Side-chain requirements of a minibinder for a Domibacillus biotin carboxyl carrier protein

A surface that mixes nonpolar side chains, charged groups and an exposed strand edge poses a problem of desolvation: a partner must cover the nonpolar parts while compensating the polar ones for the water they lose. The site examined here, on the biotin carboxyl carrier protein of acetyl-CoA carboxylase from Domibacillus, was of this kind. All structures and binding outcomes were computed rather than measured.

The target sequence was: MIKMSDFQEMVNIIDRSSVNVFTFEYEGMKMKLEKQPVLQEKDQKQEFDVSMPNQPTLHEQTNETSKDEVISKDEVINSPMVGTFYARANEDEDPFVQAGDAVEKGQVVCIVEAMKLFNEVQADVDGEIVEVLVKDGEVVEYGQPLFKLKKRS

The starting minibinder, of 92 residues, was: SIYSRIKLARRVLKKKGRTFIVRYREDEENGLLIMRFRFRFKKNPPLNISIELTKEERKEIAKANGLPEDISPKELFLHFERTLADYILENQ

Backbone model:
């Protein structure tokens, strides 16, 4: 069975190579190493060929039309894809951001895991996190609000 | 310790504006330990690693590495994470 030194050597070989996807299956053990290209951070990902499911758009807030209501400068950071939300790099780390934290454009605020790939989600404006709208481990939909923040003018 | 090497690797990557993302979970219906890792080293594209182990495979990997055959899923995961941390530190 595989030793940790073999694992490290496989990582070294693949990381230094031009191989983008390596799949290893031996005696029932499954391992996949996949390089994820860095695309435009906007809304393009390599898995963009994987169609987002047409979701029913019943995720409407009950809008009291009053729009209101409160003069709010809140912005939202939305999920760029369907996947599993993680607020932190691993379970033993503090969250990337919490309510009350200042954030800068380009700062990683969470991860969405889709199709076994971790995808960093970044703040696209400077501001302050008002609220974290989802919990660690929750499934999120494309366009679902993840964070509410106050934009800095 | 195993934690200190992992934390050091995270600090080294953080100085470069990069993350070391790790998760594990147990899929009880299929009897699998599922481990996923993501890091970006140097100018390479981010590398994603996914490993799935049955309970028997966990025992055999533990044995091959001089670890208790009844090692907990978390402790086994930490050895994989430490191995990647060592890779990061040795190649920075």

Each mutant was built on, and compared with, the best design up to that point, termed the baseline. All substitutions were in the binder.

(1) Leu84Asp replaced a leucine in the third helix that lay against target Phe7 and Val11. The mutant was predicted to bind far less strongly than the baseline. It could not be placed reliably on the target, probably because a carboxylate is costly to bury against two nonpolar side chains.

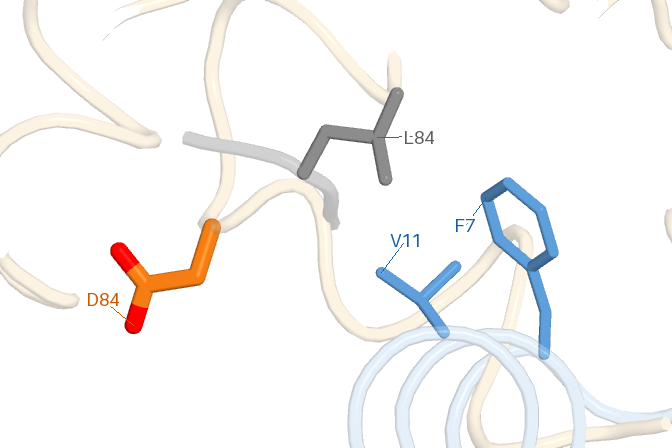
Leu84Asp is laid onto the earlier design's pose near target Phe7 and Val11, with the old side chain gray, the new one orange and target residues blue. These views use one predicted model apiece and draw its polar contacts as dashes; some don't hold up in repeat predictions, and the text doesn't count them.

(2) Tyr87Leu altered a third-helix residue that contacted target Gln8, Val11, Asn12 and Asp15 and hydrogen-bonded to the last. The computed outcome was essentially a tie, and the baseline was retained. Leucine kept all of these partners but Asp15, against which binder Phe41 and Asn44 now rested, perhaps compensating for the missing phenol.

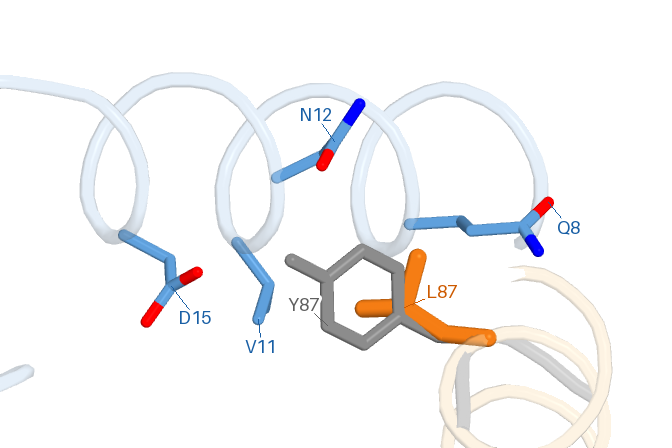
Tyr87Leu is shown with target Gln8, Val11, Asn12 and Asp15.

(3) Arg10Gln removed a positive charge from the first helix, where arginine touched target Glu93. For predicted binding the substitution was neutral, and it was not adopted. Glutamine only grazed target Asn90 and Glu93, suggesting that the arginine contact had contributed little in this design.

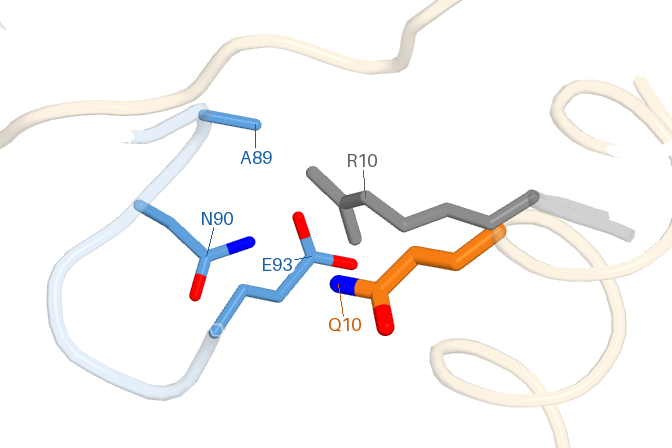
Arg10Gln is shown with target Ala89, Asn90 and Glu93.

(4) Ile61Arg changed a second-helix residue that rested on target Met1 and Ile2. The mutant appeared, in the model, to bind far more weakly than the baseline. No dependable complex emerged, but a long, charged side chain was plausibly a poor match for these nonpolar residues at the target's amino terminus.

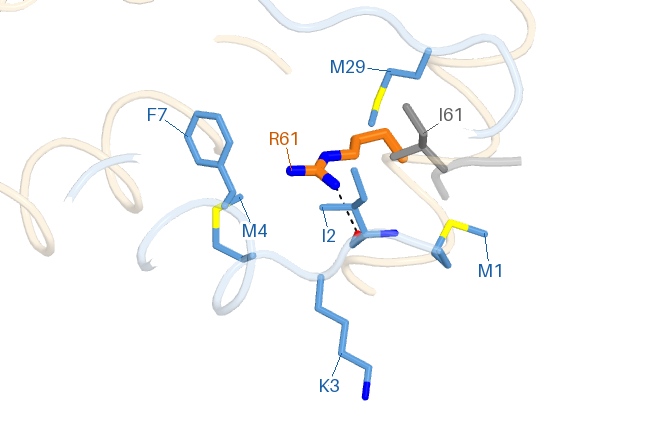
Ile61Arg is shown with target Met1, Ile2, Lys3, Met4, Phe7 and Met29.

(5) Asn48Lys + Glu81Gln altered the third strand and third helix. Binder Asn48 paired its backbone with target Glu34, touched Leu117, and hydrogen-bonded to Gln36 and the Phe118 backbone, while binder Glu81 scarcely reached target Asn90. The predicted outcome was a large loss against the baseline. The binding arrangement became uncertain. Lysine may have been unwelcome near target Lys116, but the two substitutions were not tested separately.

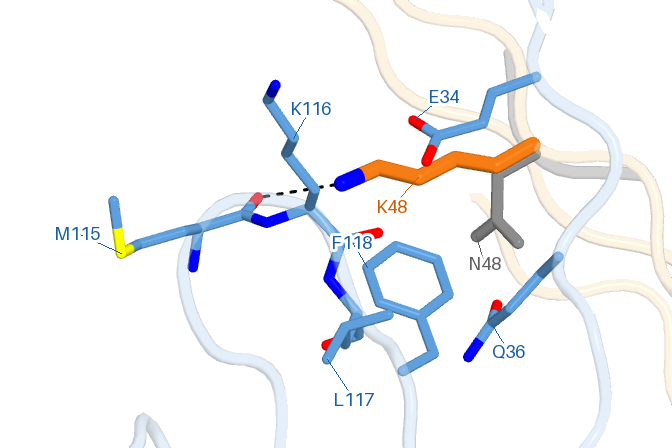
Asn48Lys is shown with target Glu34, Gln36, Lys116, Leu117 and Phe118.

(6) Arg10Lys + Arg40Glu replaced the arginine beside target Glu93 and a loop arginine with no persistent target contact. For modelled binding, the pair was severely detrimental. With no trustworthy pose, the contacts offered no explanation. The earlier tolerance of glutamine at position 10 cast suspicion on the charge reversal at 40, without establishing it as the cause.

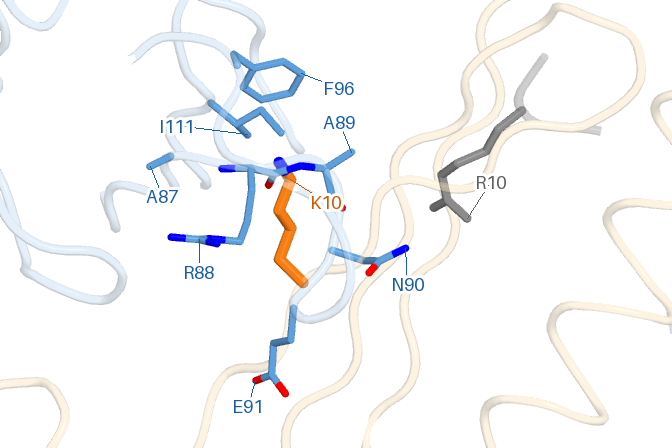
Arg10Lys is laid onto the earlier design's pose near target Arg88, Ala89, Asn90 and Glu91.

(7) Asn48Phe put an aromatic ring in place of the amide that sat among target Glu34, Gln36, Leu117 and Phe118. The mutant was predicted to bind about as strongly as the baseline, which was kept. Phenylalanine preserved the backbone pairing and lay against target Glu34 and Leu117. This packing may have offset the loss of the other two hydrogen bonds and of the salt bridge from binder Glu52 to target Lys116.

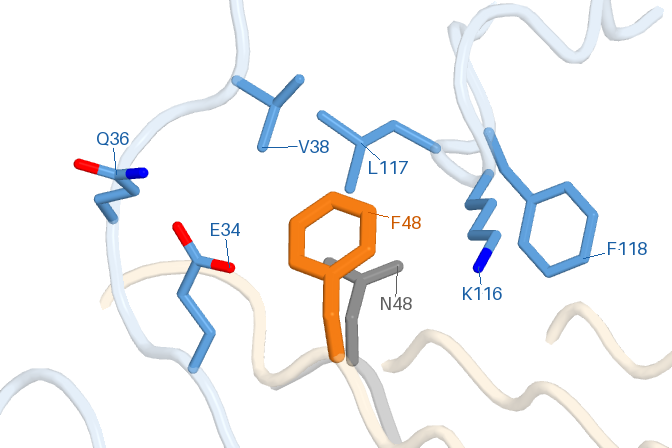
Asn48Phe is shown with target Glu34, Gln36, Lys116, Leu117 and Phe118.

(8) Val22Ala shortened a first-strand residue that paired its backbone with target Ala89 and touched Asn90. The computed outcome was a gain, and the mutant became the baseline. Alanine kept the pairing and added a hydrogen bond from its backbone to Asn90. Binder Ile21 reached target Ala89, and binder Arg23 exchanged its contacts with Ala89 and Asn90 for a salt bridge to target Glu91. The smaller side chain probably let the strand settle better against this target loop.

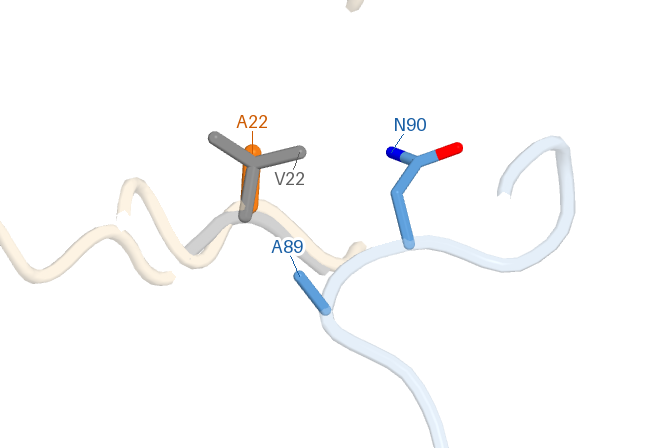
Val22Ala is shown with target Ala89 and Asn90.

(9) Phe20Leu + Phe41Val replaced two loop phenylalanines that only brushed target Ala89 and Asp15, respectively. For predicted binding the pair was beneficial, and both were carried forward. The new side chains remained equally peripheral. Binder Asn44 gained packing against target Asp15, but several contacts disappeared, including a hydrogen bond from binder Thr19 to target Glu120. These changes did not explain the gain, and neither substitution could be credited alone.

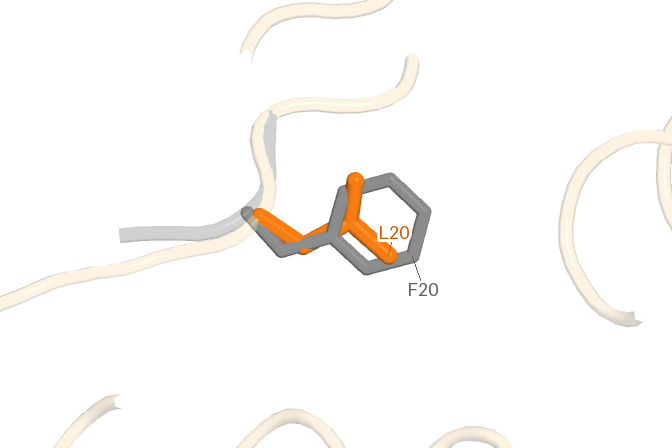
Phe20Leu is shown with no target residue close enough to be drawn.

(10) Leu47Gln introduced an amide into the third strand, where leucine lay against target Asp15, Leu33 and Lys35. In the model, the mutant bound far less strongly than the baseline. Glutamine hydrogen-bonded to Asp15 and still touched Leu33, but both it and binder Pro45 lost contact with Lys35. The new bond apparently could not repay the cost of putting a polar group where a hydrocarbon had packed.

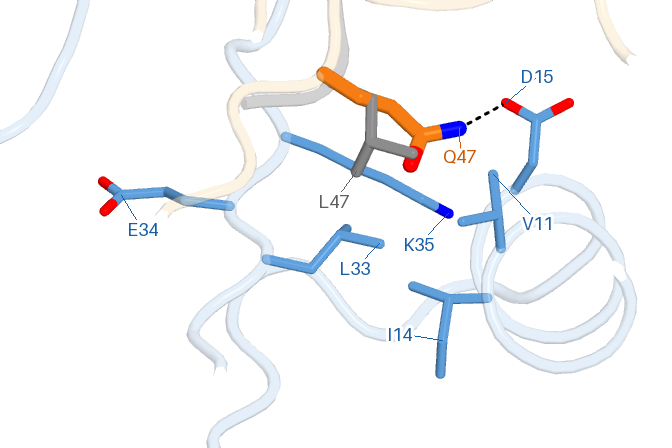
Leu47Gln is shown with target Val11, Ile14, Asp15, Leu33 and Lys35.

(11) Arg10Asp + Phe80Met changed the arginine next to target Glu93 and a third-helix ring that covered target Met4 and Phe7. Relative to the baseline, the predicted result was a large loss. Aspartate brought a negative charge close to Glu93, whereas methionine kept both of the ring's partners. Charge repulsion, poorer packing by the flexible thioether, or both could have been responsible.

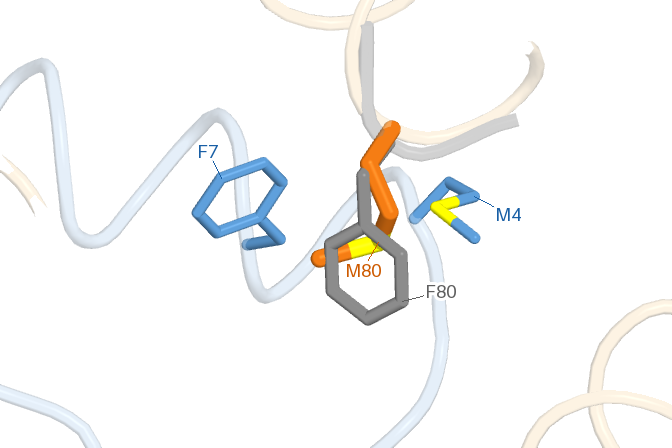
Phe80Met is shown with target Met4 and Phe7.

(12) Leu20Ile + Ile21Leu interchanged isomers at the start of the first strand, where position 20 grazed target Ala89 and position 21 rested on target Ile111 and Phe118. The exchange was detrimental to computed binding. Leu21 kept both partners and added Ala89, and the Ile20 backbone hydrogen-bonded to target Asn90. The salt bridge to target Asp92 passed from binder Lys74 to Arg10. The contacts gave no clear reason for the decline, although altered branching may have worsened the fit.

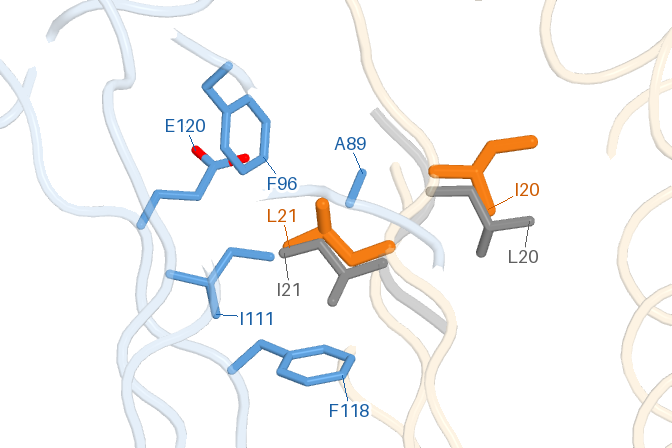
Leu20Ile + Ile21Leu is shown with target Ala89, Phe96, Ile111, Phe118 and Glu120.

(13) Pro45Gln altered the loop before the third strand, where proline touched target Lys35. The mutant was expected to bind less strongly than the baseline. Glutamine kept the same contact, so the cause may have lain in the loop itself, which the proline ring would have helped to hold in shape.

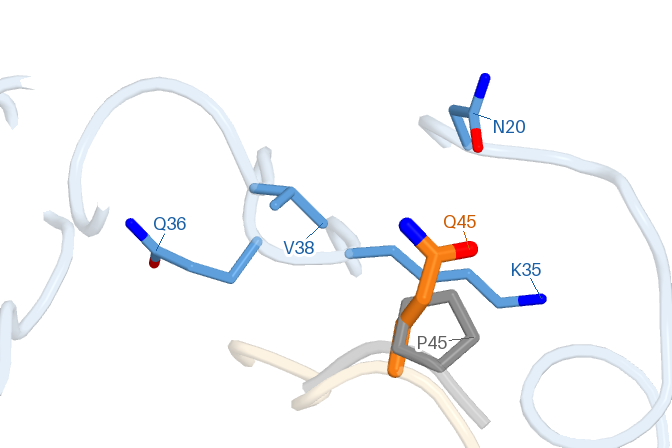
Pro45Gln is shown with target Asn20, Lys35, Gln36 and Val38.

(14) Glu57Met replaced a second-helix glutamate that lay against target Gly28 and Met29 and hydrogen-bonded to the Met29 backbone. The modelled outcome was a gain, and the substitution joined the baseline. Methionine gave up that hydrogen bond but kept both neighbours and reached target Tyr26, while binder Thr54 formed a backbone-to-backbone hydrogen bond with Gly28. A nonpolar chain probably suited the tyrosine and methionine better, and may have allowed the backbone pairing to extend.

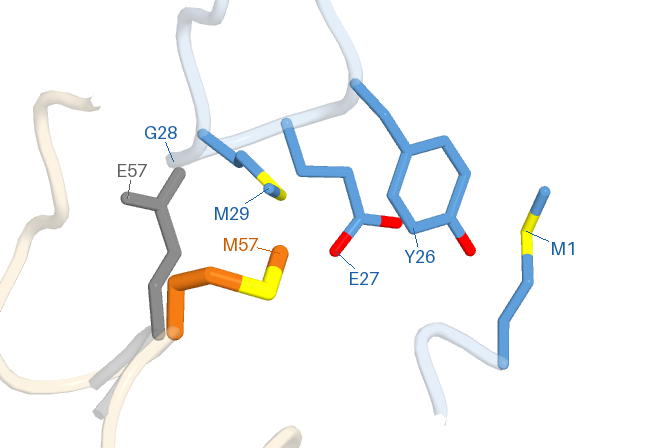
Glu57Met is shown with target Met1, Tyr26, Glu27, Gly28 and Met29.

(15) Glu90Lys reversed the charge of a third-helix residue that hydrogen-bonded to target Gln8. As far as predicted binding went, the substitution was neutral, and the baseline stood. Lysine made no lasting target contact, while the backbone of binder Thr83 gained a hydrogen bond to Gln8. The original bond therefore seemed dispensable or easily replaced.

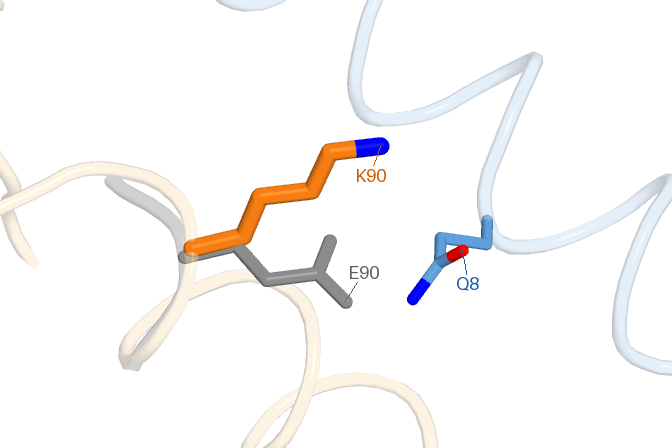
Glu90Lys is shown with target Gln8.

(16) Arg36Lys changed a second-strand residue that formed a salt bridge with target Glu113 and lay against Lys116 and Phe118. The mutant was predicted to bind more weakly than the baseline. Lysine retained those interactions, but binder Asn48 lost its hydrogen bond to the Phe118 backbone and binder Glu52 its salt bridge to Lys116. The broad guanidinium group may have organized this network in a way that charge alone could not.

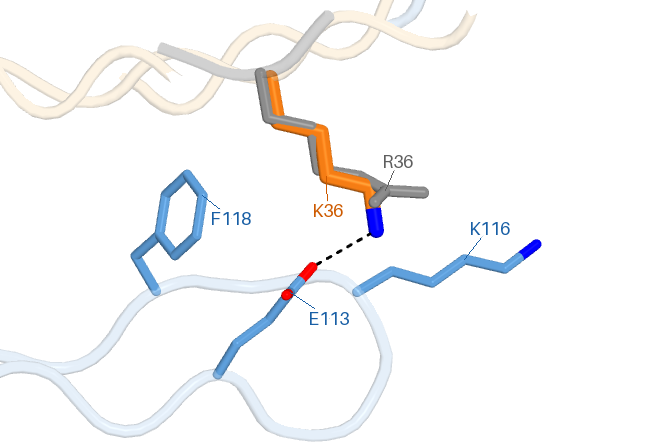
Arg36Lys is shown with target Glu113, Lys116 and Phe118.

(17) Asn48Ile replaced the asparagine that paired with target Glu34, touched Leu117 and hydrogen-bonded to Gln36 and the Phe118 backbone. Against the baseline, the computed outcome was a large loss. Isoleucine kept the pairing and rested on Gln36 and Phe118, but lost the hydrogen bonds to them and the Leu117 contact. Binder Arg23 also parted from Phe118, and binder Glu52 lost its bridge to target Lys116. Phenylalanine had shed the same polar bonds without penalty in an earlier baseline, so the β-branched isoleucine may have lacked the shape to compensate.

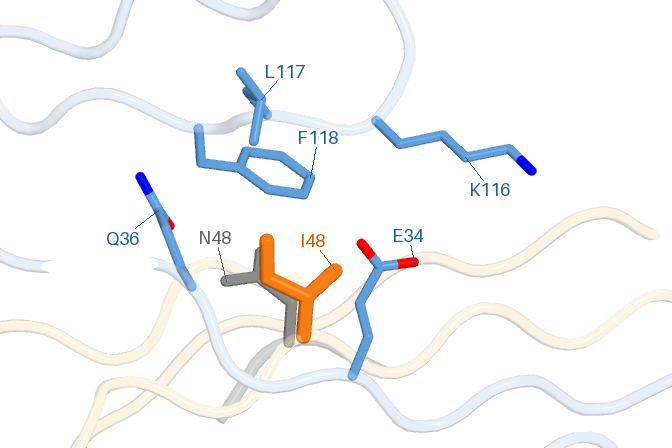
Asn48Ile is shown with target Glu34, Gln36, Lys116, Leu117 and Phe118.

The best design of the series carried Phe20Leu + Val22Ala + Phe41Val + Glu57Met. It ranked far above the starting design in predicted binding, and its interface was modelled with confidence.

Its sequence was: SIYSRIKLARRVLKKKGRTLIARYREDEENGLLIMRFRFRVKKNPPLNISIELTKEMRKEIAKANGLPEDISPKELFLHFERTLADYILENQ

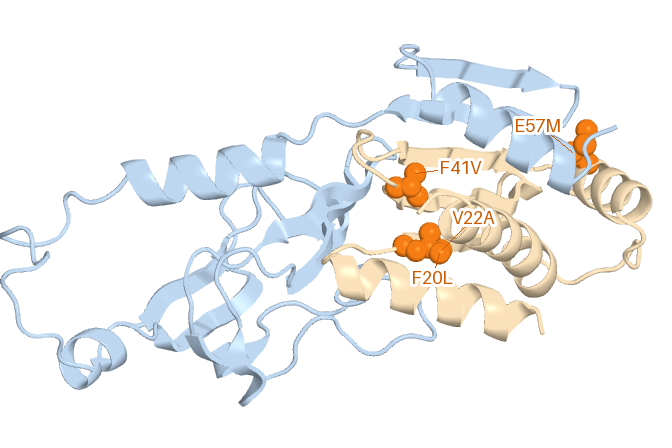
The final complex is shown with the target pale blue, the binder pale orange and the side chains that differ from the start as orange spheres.

Taken together, the predictions favored a binder that paired its backbone with the target's strand edge, through binder positions 46, 48, 50, 52 and 54, and surrounded that pairing with nonpolar side chains. Binder Ile49, Ile51, Phe80 and Leu84 gathered around target Phe7, while binder Leu47 covered target Leu33. Methionine was preferred to glutamate at position 57, beside target Tyr26 and Met29.

On the neighbouring surface, the predictions favored a small residue at binder position 22, against the target loop bearing Ala89 and Asn90, and arginine over lysine at 36, opposite target Glu113. Binder Ile21, Arg23 and Arg38 also closed around target Phe118. Proline was preferred at 45, position 48 accepted asparagine or phenylalanine, and smaller aliphatic residues at 20 and 41 were favored as a pair. Positions 10, 87 and 90 each tolerated the one substitution tested there alone.

The predictions argued most strongly against aspartate at 84, arginine at 61, glutamine at 47 and isoleucine at 48, and against the charge-altering pairs at 48 and 81, 10 and 40, and 10 and 80. In general, they favored keeping the nonpolar contacts nonpolar and matching side-chain shape, as well as charge, to the polar network around them.